Side-chain swaps in a minibinder against a Halarchaeum Tat protein

The starting design is a 68-residue minibinder that lays two helices across the strands and neighbouring loops of its target, a Halarchaeum protein annotated as a Tat (twin-arginine translocation) pathway signal sequence. All structures and outcomes here are computed predictions of the interface, untested by experiment.

Target sequence: MDRRTFLARGAGLAGLCGLAGCLGASADAAPVLVASSDVDFDDAGALVVEAVVSNVEPDPYAATVVFGPEIDGGTRERTADVTLDPNSTRVVRATYDDVRRADAPSVTPHVSLRDVRRVRGQ

Starting binder sequence: SEPGLSPEERVRAFSNVYDILRERGQPERLERFARVFVRRNRRNFEEFIRRLGRRYPEKRDFIRRVLQ

Predicted structure:
């Protein structure tokens, strides 16, 4: 089921959690954006998938960042929970210690968001 | 600030949010985001605006208009 599962497009709609309302609302209303994603390898040679996420609302938000890089045709999912101050931007990283550059000549970063919600009383 | 975005990450993040909100026709969100982004990076503003202007002069100009 691939509702915008590969959001590695450029600056356009690539940072949104599913067009056509994977959150049940228009993607244009989404309060948290994946501003960019990328891949790198750390000093130990392990794959690092990076997500830059931005809250574009005046309220604080929480979200689950879902990392699903395609590594040689397979997907290796991980998640990270984040909170984002009003109108703030954060970098979130997932490290795959068992995936090395030689083992992964083709990596496509895929990052999405789920469980995006306003943080009450904050 | 901390645990911060690198200077290059700041430019890339702002540029991408700018593009997304412009394509979605959301100028009020973009202005609010830009004001807070600049405020949270005041100590690095000159470096940010210089780097932004080298790659995306129209976005630098937008920032300057928002800050007037």
């Amino acid at each position: 089921m691939d509702r915008r599962t590969f959001l590695a497009r450029g600056a356009g709609l690539a940072g949104l959690c599913g067009l056509a309302g994977c959150l049940g609302a228009s993607a244009d209303a989404a309060p948290v954006l994946v501003a960019s994603s990328d891949v790198d390898f750390d000093d130990a040679g392990a794959l690092v998938v990076e997500a830059v996420v931005s809250n574009v609302e005046p309220d604080p938000y929480a979200a689950t960042v879902v990392f699903g890089p395609e590594i040689d045709g397979g997907t290796r999912e991980r998640t990270a929970d984040v909170t984002l101050d009003p109108n703030s931007t954060r970098v979130v990283r997932a490290t795959y210690d068992d995936v090395r550059r030689a083992d992964a000549p083709s990596v496509t970063p895929h990052v999405s968001l789920r469980d995006v919600r306003r943080v009450r009383g904050q | 600030s901390e645990p911060g975005l690198s200077p290059e990450e700041r430019v890339r993040a702002f540029s991408n949010v700018y593009d997304i909100l412009r394509e979605r026709g959301q100028p009020e969100r973009l202005e609010r985001f830009a004001r807070v982004f600049v405020r949270r990076n005041r100590r690095n503003f000159e470096e940010f605006i210089r780097r932004l202007g080298r790659r995306y002069p129209e976005k630098r100009d937008f920032i300057r208009r928002v800050l007037q």

On the binder's first helix, Glu9 pairs with target Arg93, Asn16 hydrogen-bonds to the backbone of target Ala35, and Ile20, Leu21 and Arg24 meet target Leu33, Val56 and Asp28, respectively. On the second, Arg29 and Phe33 rest against target Val56, Val36 touches target Asn87, and Arg40 pairs with target Asp85.

Is predicted binding up, down or flat after swapping binder arginine 29 to methionine? Up, and this mutant becomes the parent sequence, the best so far and the base for further swaps. Arginine hydrogen-bonds to the backbone of target Asp28, Ala29 and Ala30 and forms a salt bridge with Glu57. Methionine keeps only the packing against target Val56. The binder shifts, gaining contacts that include a salt bridge from its Arg12 to target Asp38 and losing others, including Glu9's bridge to target Arg93. The benefit may come from a nonpolar partner for Val56, the new seating, or both.

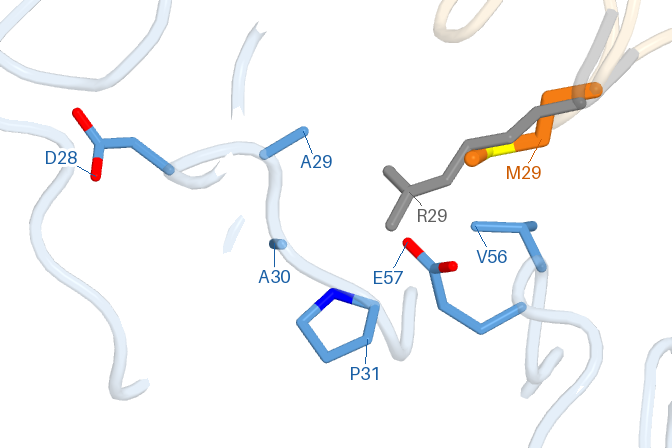
Binder arginine 29 (gray) to methionine (orange), with target residues in blue, including Asp28, Ala29, Ala30, Val56 and Glu57. The close-ups each come from a single predicted structure, whose polar contacts are dashed; the text goes by what most predictions agree on, which may be fewer bonds.

Does swapping binder phenylalanine 33 to valine help predicted binding, hurt it, or do neither? It hurts badly. The aromatic ring lies against target Ser54, Val56 and Asn87, and the mutant cannot be placed reliably on the target. Valine is also hydrophobic, but probably too short to span this patch from the second helix.

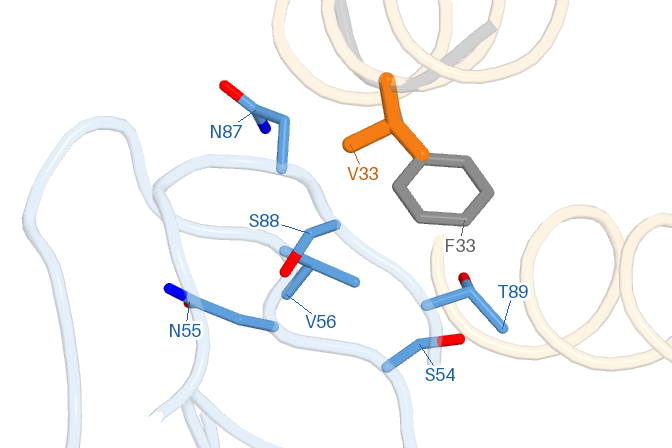
Phenylalanine 33 to valine, overlaid on the parent pose near target Ser54, Val56 and Asn87.

What news does binder valine 36 to isoleucine bring for predicted binding? Bad news: it suffers. Either side chain meets target Asn87 from the second helix, but the mutant loses the salt bridge between binder Arg40 and target Asp85. The extra bulk may disturb that pairing, one helical turn away.

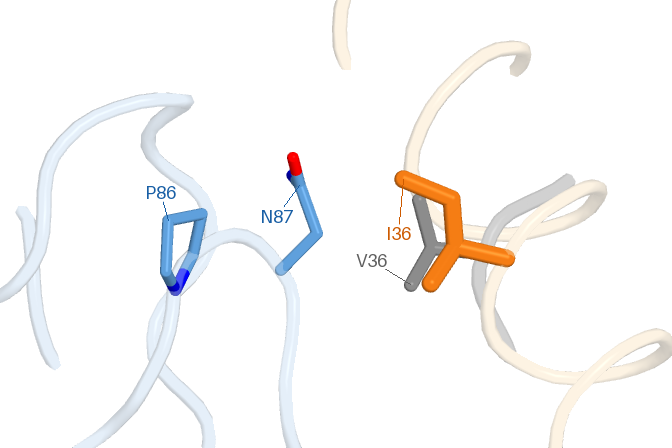
Valine 36 to isoleucine, beside target Pro86 and Asn87.

Is the binder with glutamate 2 changed to serine predicted to bind better than, worse than or the same as the parent sequence? Worse. Glutamate, in the binder's opening loop, has no lasting target contact, and serine only grazes target Arg93. These contacts do not explain the decline.

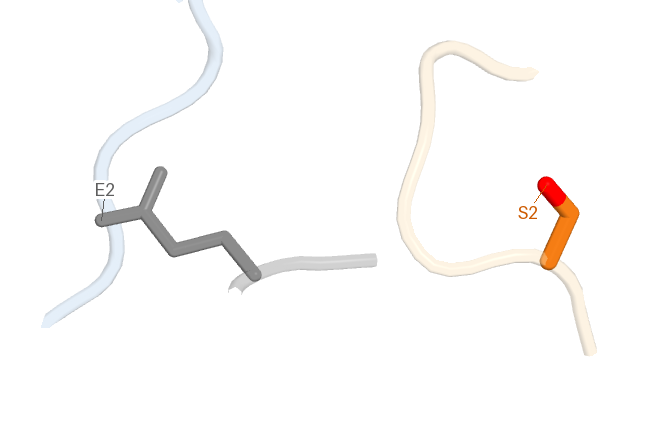
Glutamate 2 to serine, with the parent overlaid on the mutant pose and no target residue close enough to draw.

Does modelled binding go up, go down or stay flat with binder arginine 32 to glutamate? Down, by a lot. This second-helix arginine only brushes target Pro58 and Asn87, yet the mutant has no dependable docking arrangement. The charge reversal may be unwelcome on a surface carrying Glu57 and Asp85, though the direct contacts do not establish that.

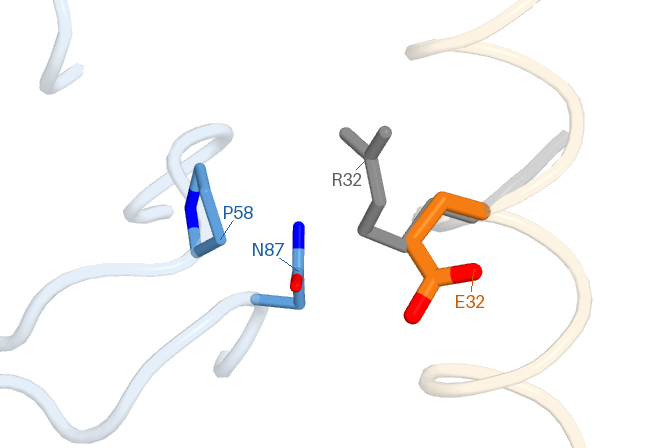
Arginine 32 to glutamate, overlaid on the parent pose near target Pro58 and Asn87.

How does binder isoleucine 20 to lysine rate for predicted binding: helpful, harmful or neutral? Helpful, and Lys20 joins Met29 in the parent sequence. Lysine keeps the first helix's contact with target Leu33, plausibly through the hydrocarbon stretch below its charged tip. Elsewhere, the backbone of binder Gly4 gains a hydrogen bond to target Arg93, and binder Leu5 settles against target Val91. Lysine forms no salt bridge itself, so the gain may be indirect.

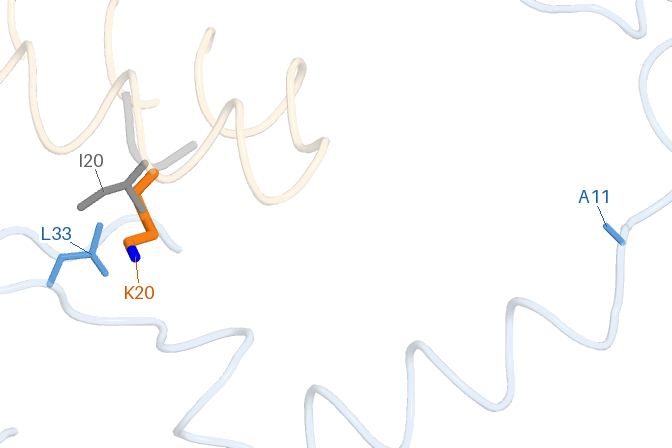
Isoleucine 20 to lysine, with target Ala11 and Leu33.

Is binder glutamate 9 to arginine good or bad news for modelled binding? Good news: it rises, and the parent sequence takes on Arg9. Glutamate, early in the first helix, sits near the like charges of target Asp38 and Glu50. Arginine lies against Asp38 and forms salt bridges with Asp38, Asp40 and Glu50, which likely turns repulsion into attraction. Binder Glu2 and Ala13 also gain contact with target Val91 and Val52, respectively, while binder Arg12 leaves target Ser36.

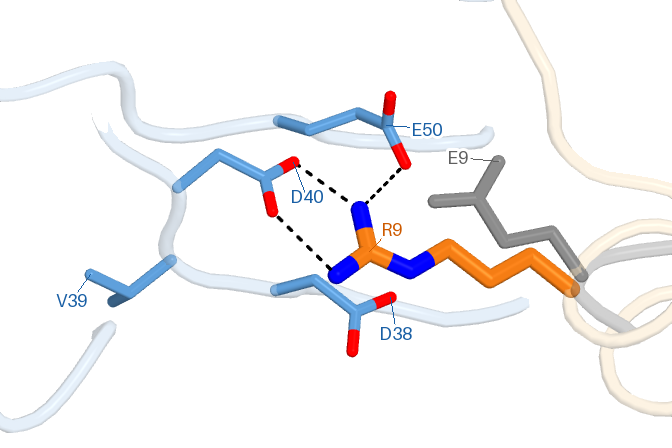
Glutamate 9 to arginine, with target Asp38, Asp40 and Glu50.

Is predicted binding better, worse or the same with binder alanine 13 to valine? Far worse. Alanine, on the first helix, rests against target Val52, and valine reaches Ala35 as well. However, binder Arg9 loses its packing on target Asp38 and its bridge to Asp40, and binder Phe33 comes away from target Asn87. The larger side chain seems to act as a wedge, adding a local contact at the expense of others.

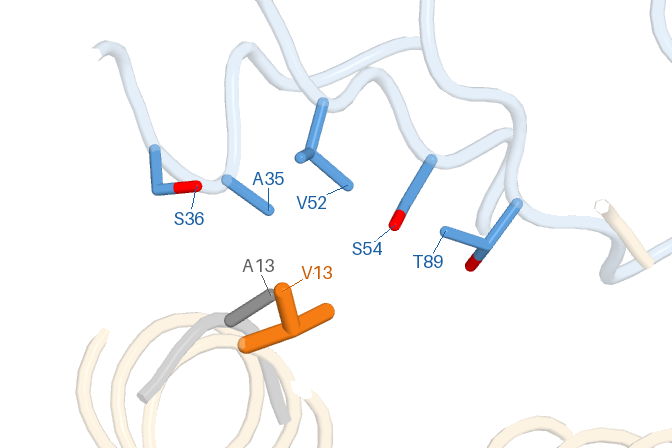
Alanine 13 to valine, with target residues including Ala35 and Val52.

Up, down or flat: where does predicted binding go after binder leucine 21 to proline? Sharply down. Leucine makes a hydrophobic contact with target Val56, and no trustworthy placement emerges for the mutant. Proline lacks the backbone hydrogen that a helix needs for its hydrogen bonding, so it probably distorts the first helix as well as removing that contact.

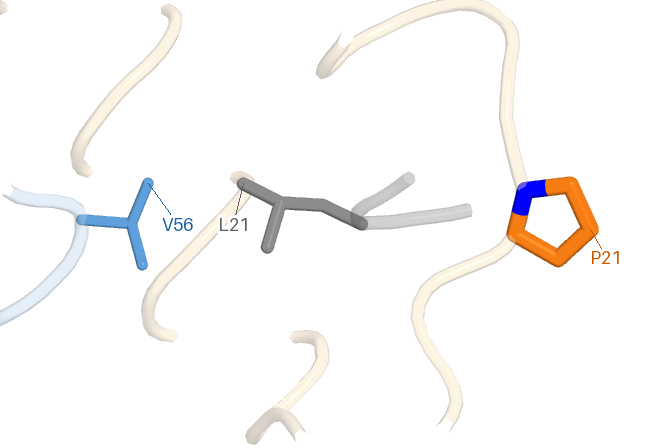
Leucine 21 to proline, overlaid on the parent pose near target Val56.

Is binder valine 36 to threonine expected to help binding, hurt it or be neutral? Roughly neutral, so the parent sequence keeps valine. Threonine preserves the contact with target Asn87. Binder Arg40 gains a contact with target Ser88, while binder Glu2 loses its contact with target Val91. Threonine is close to valine in shape and isoleucine is larger, which suggests that size matters more than polarity here.

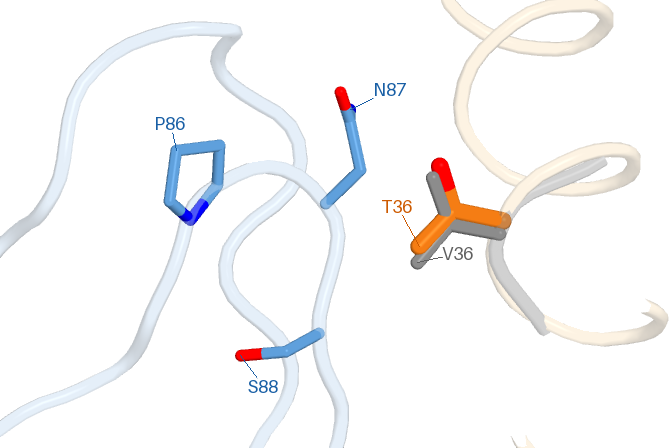
Valine 36 to threonine, with target Pro86, Asn87 and Ser88.

What is the news for predicted binding after binder arginine 32 to phenylalanine? Bad: it suffers greatly. Arginine's glancing contacts with target Pro58 and Asn87 give way to a complex whose arrangement is uncertain. Since both an acidic and an aromatic replacement fare poorly, the positive charge may matter in a way the direct contacts do not show.

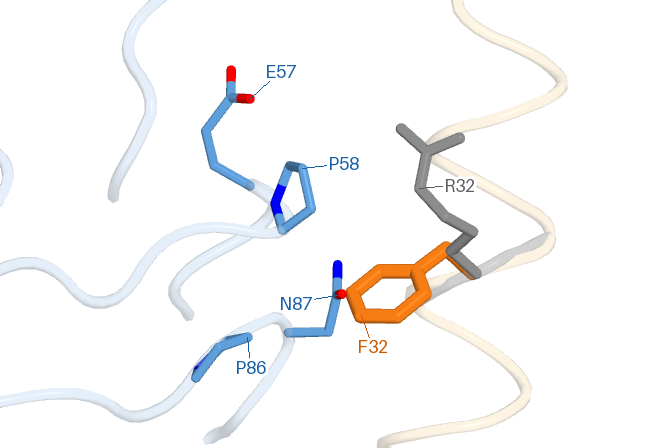
Arginine 32 to phenylalanine, overlaid on the parent pose near target Glu57, Pro58 and Asn87.

Does binder alanine 13 to arginine leave modelled binding better, worse or the same? Much worse. Alanine fits against target Val52, whereas the mutant finds no convincing position on the target. Arginine suits the acidic patch one helical turn away, but here it probably forces a long, charged side chain into a tight, largely nonpolar space.

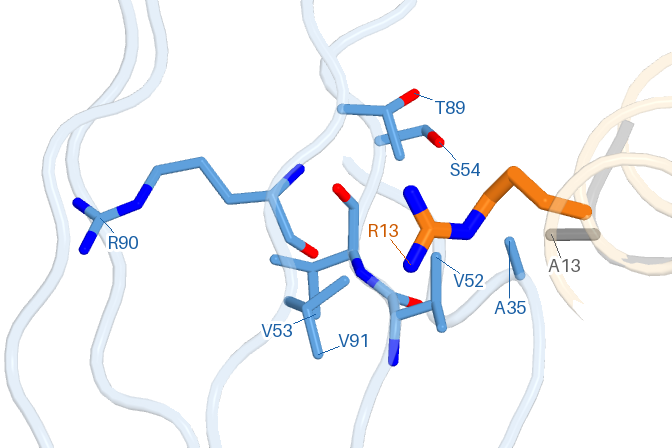
Alanine 13 to arginine, overlaid on the parent pose near target Ala35, Val52 and Val91.

Is expected binding up, down or flat after binder arginine 40 to leucine? Far down. Arginine ties the second helix to target Asp85 through a salt bridge that leucine cannot make, and the mutant's placement becomes unreliable. That bridge also disappears with isoleucine at position 36, supporting the inference that it anchors this end of the interface.

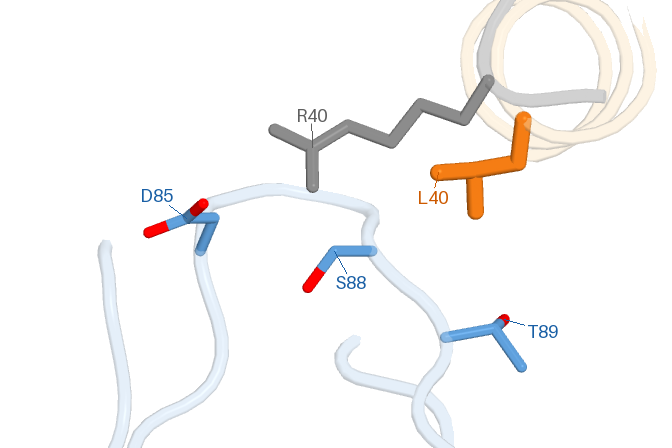
Arginine 40 to leucine, overlaid on the parent pose near target Asp85, Ser88 and Thr89.

Helpful, harmful or neutral: what is binder alanine 13 to leucine for predicted binding? Very harmful. A hydrophobic leucine might seem a good successor to alanine against target Val52, but the mutant has no well-defined bound position. With valine, arginine and leucine all faring badly, lack of room is the simplest explanation.

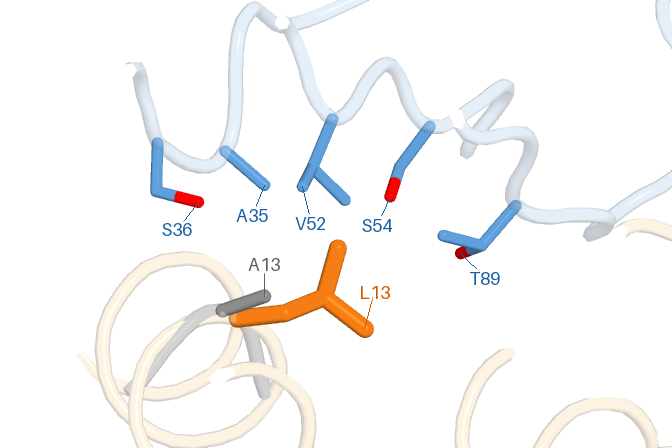
Alanine 13 to leucine, overlaid on the parent pose near target Ala35, Val52 and Ser54.

Does binder arginine 24 to glycine bring good or bad news for computed binding? Bad news: it falls steeply. Arginine, late in the first helix, leans on target Ala29 and hydrogen-bonds to the backbone of Ala30. Glycine holds no lasting contact, and the binder shifts. Losing the grip on this target loop is a likely cause, and glycine may also loosen the helix.

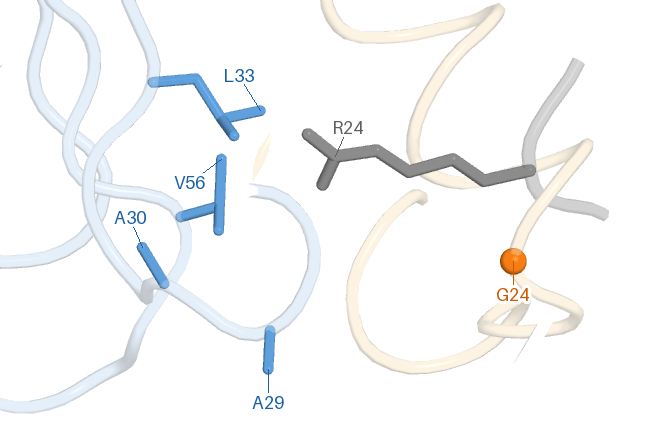
Arginine 24 to glycine, with target Ala29, Ala30, Leu33 and Val56.

Is the binder with leucine 5 changed to lysine expected to bind better, worse or the same? Far worse. Leucine, in the opening loop, nestles against target Val52 and Val91. Lysine instead hydrogen-bonds to the backbone of target Val39 and pairs with Asp40. The binder moves, and its Arg9 loses the bridge to Asp40, although Arg9 and Ala13 pick up target Val52 and Ala35, respectively. The new contacts apparently cannot replace the hydrophobic anchor.

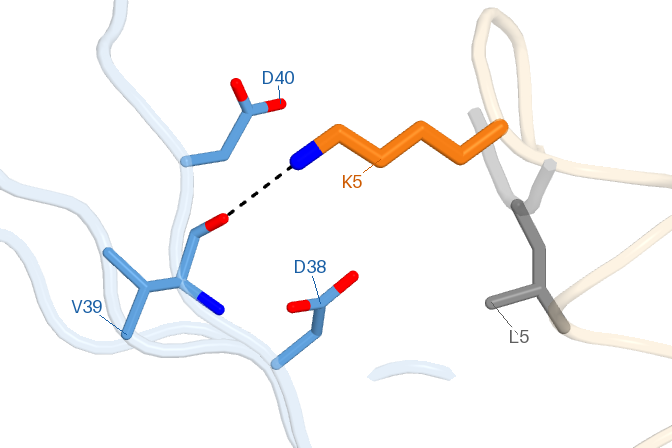
Leucine 5 to lysine, with the parent overlaid on the mutant pose near target Asp38, Val39 and Asp40.

Does predicted binding go up, go down or stay flat with binder arginine 24 to serine? Down, by a wide margin. Serine only skims target Ala29 and lacks arginine's hydrogen bond to the backbone of Ala30. It can donate a hydrogen bond but is probably too short to do so here. Together with the glycine mutant, this points to a need for reach.

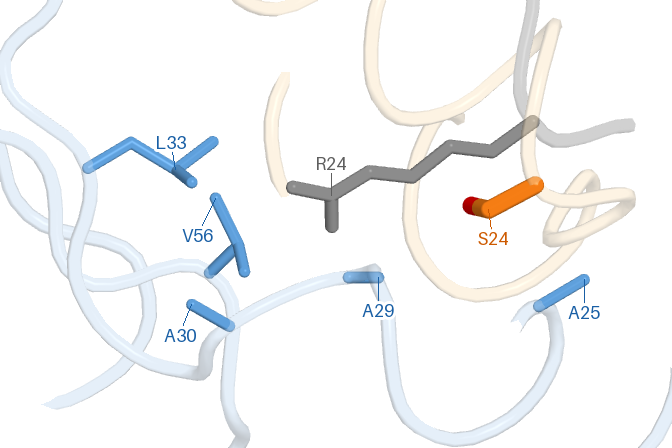
Arginine 24 to serine, with target residues including Ala29, Ala30 and Leu33.

The best design overall carries arginine 29 to methionine, isoleucine 20 to lysine and glutamate 9 to arginine. It is predicted to bind far better than the starting design, with a confidently modelled interface.

Final binder sequence: SEPGLSPERRVRAFSNVYDKLRERGQPEMLERFARVFVRRNRRNFEEFIRRLGRRYPEKRDFIRRVLQ

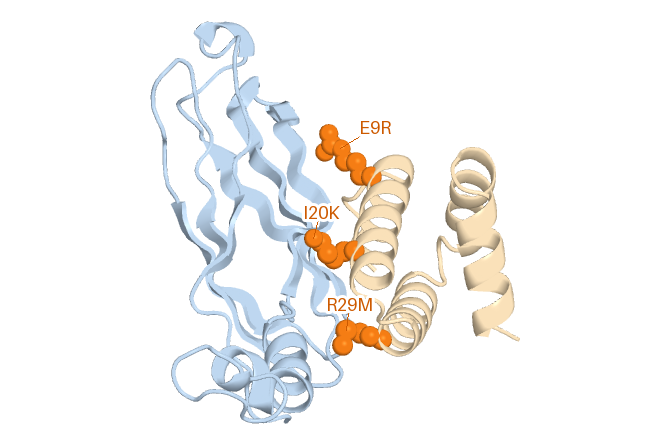
The final complex, with the target pale blue, the binder pale orange and the side chains that differ from the start as orange spheres.

The predictions favor a binder that meets this target's acidic residues with positive charge: Arg9 at target Asp38, Asp40 and Glu50, Arg12 at Asp38, and Arg40 at Asp85. They also favor keeping binder Arg24, which reaches the backbone of target Ala30, and Arg32, whose role is less clear.

For packing, they favor sizeable hydrophobic side chains on the binder: Leu5 against target Val52 and Val91, and Leu21, Met29 and Phe33 around target Val56. Binder position 20 does better with lysine than isoleucine against target Leu33, position 13 is best left as a small alanine, and position 36 accepts valine or threonine.

In the binder, the predictions argue against negative charge at position 9 or 32, extra bulk at 13 or 36, short side chains at 24 or 33, proline at 21, lysine at 5 and, for reasons the contacts leave open, serine at 2.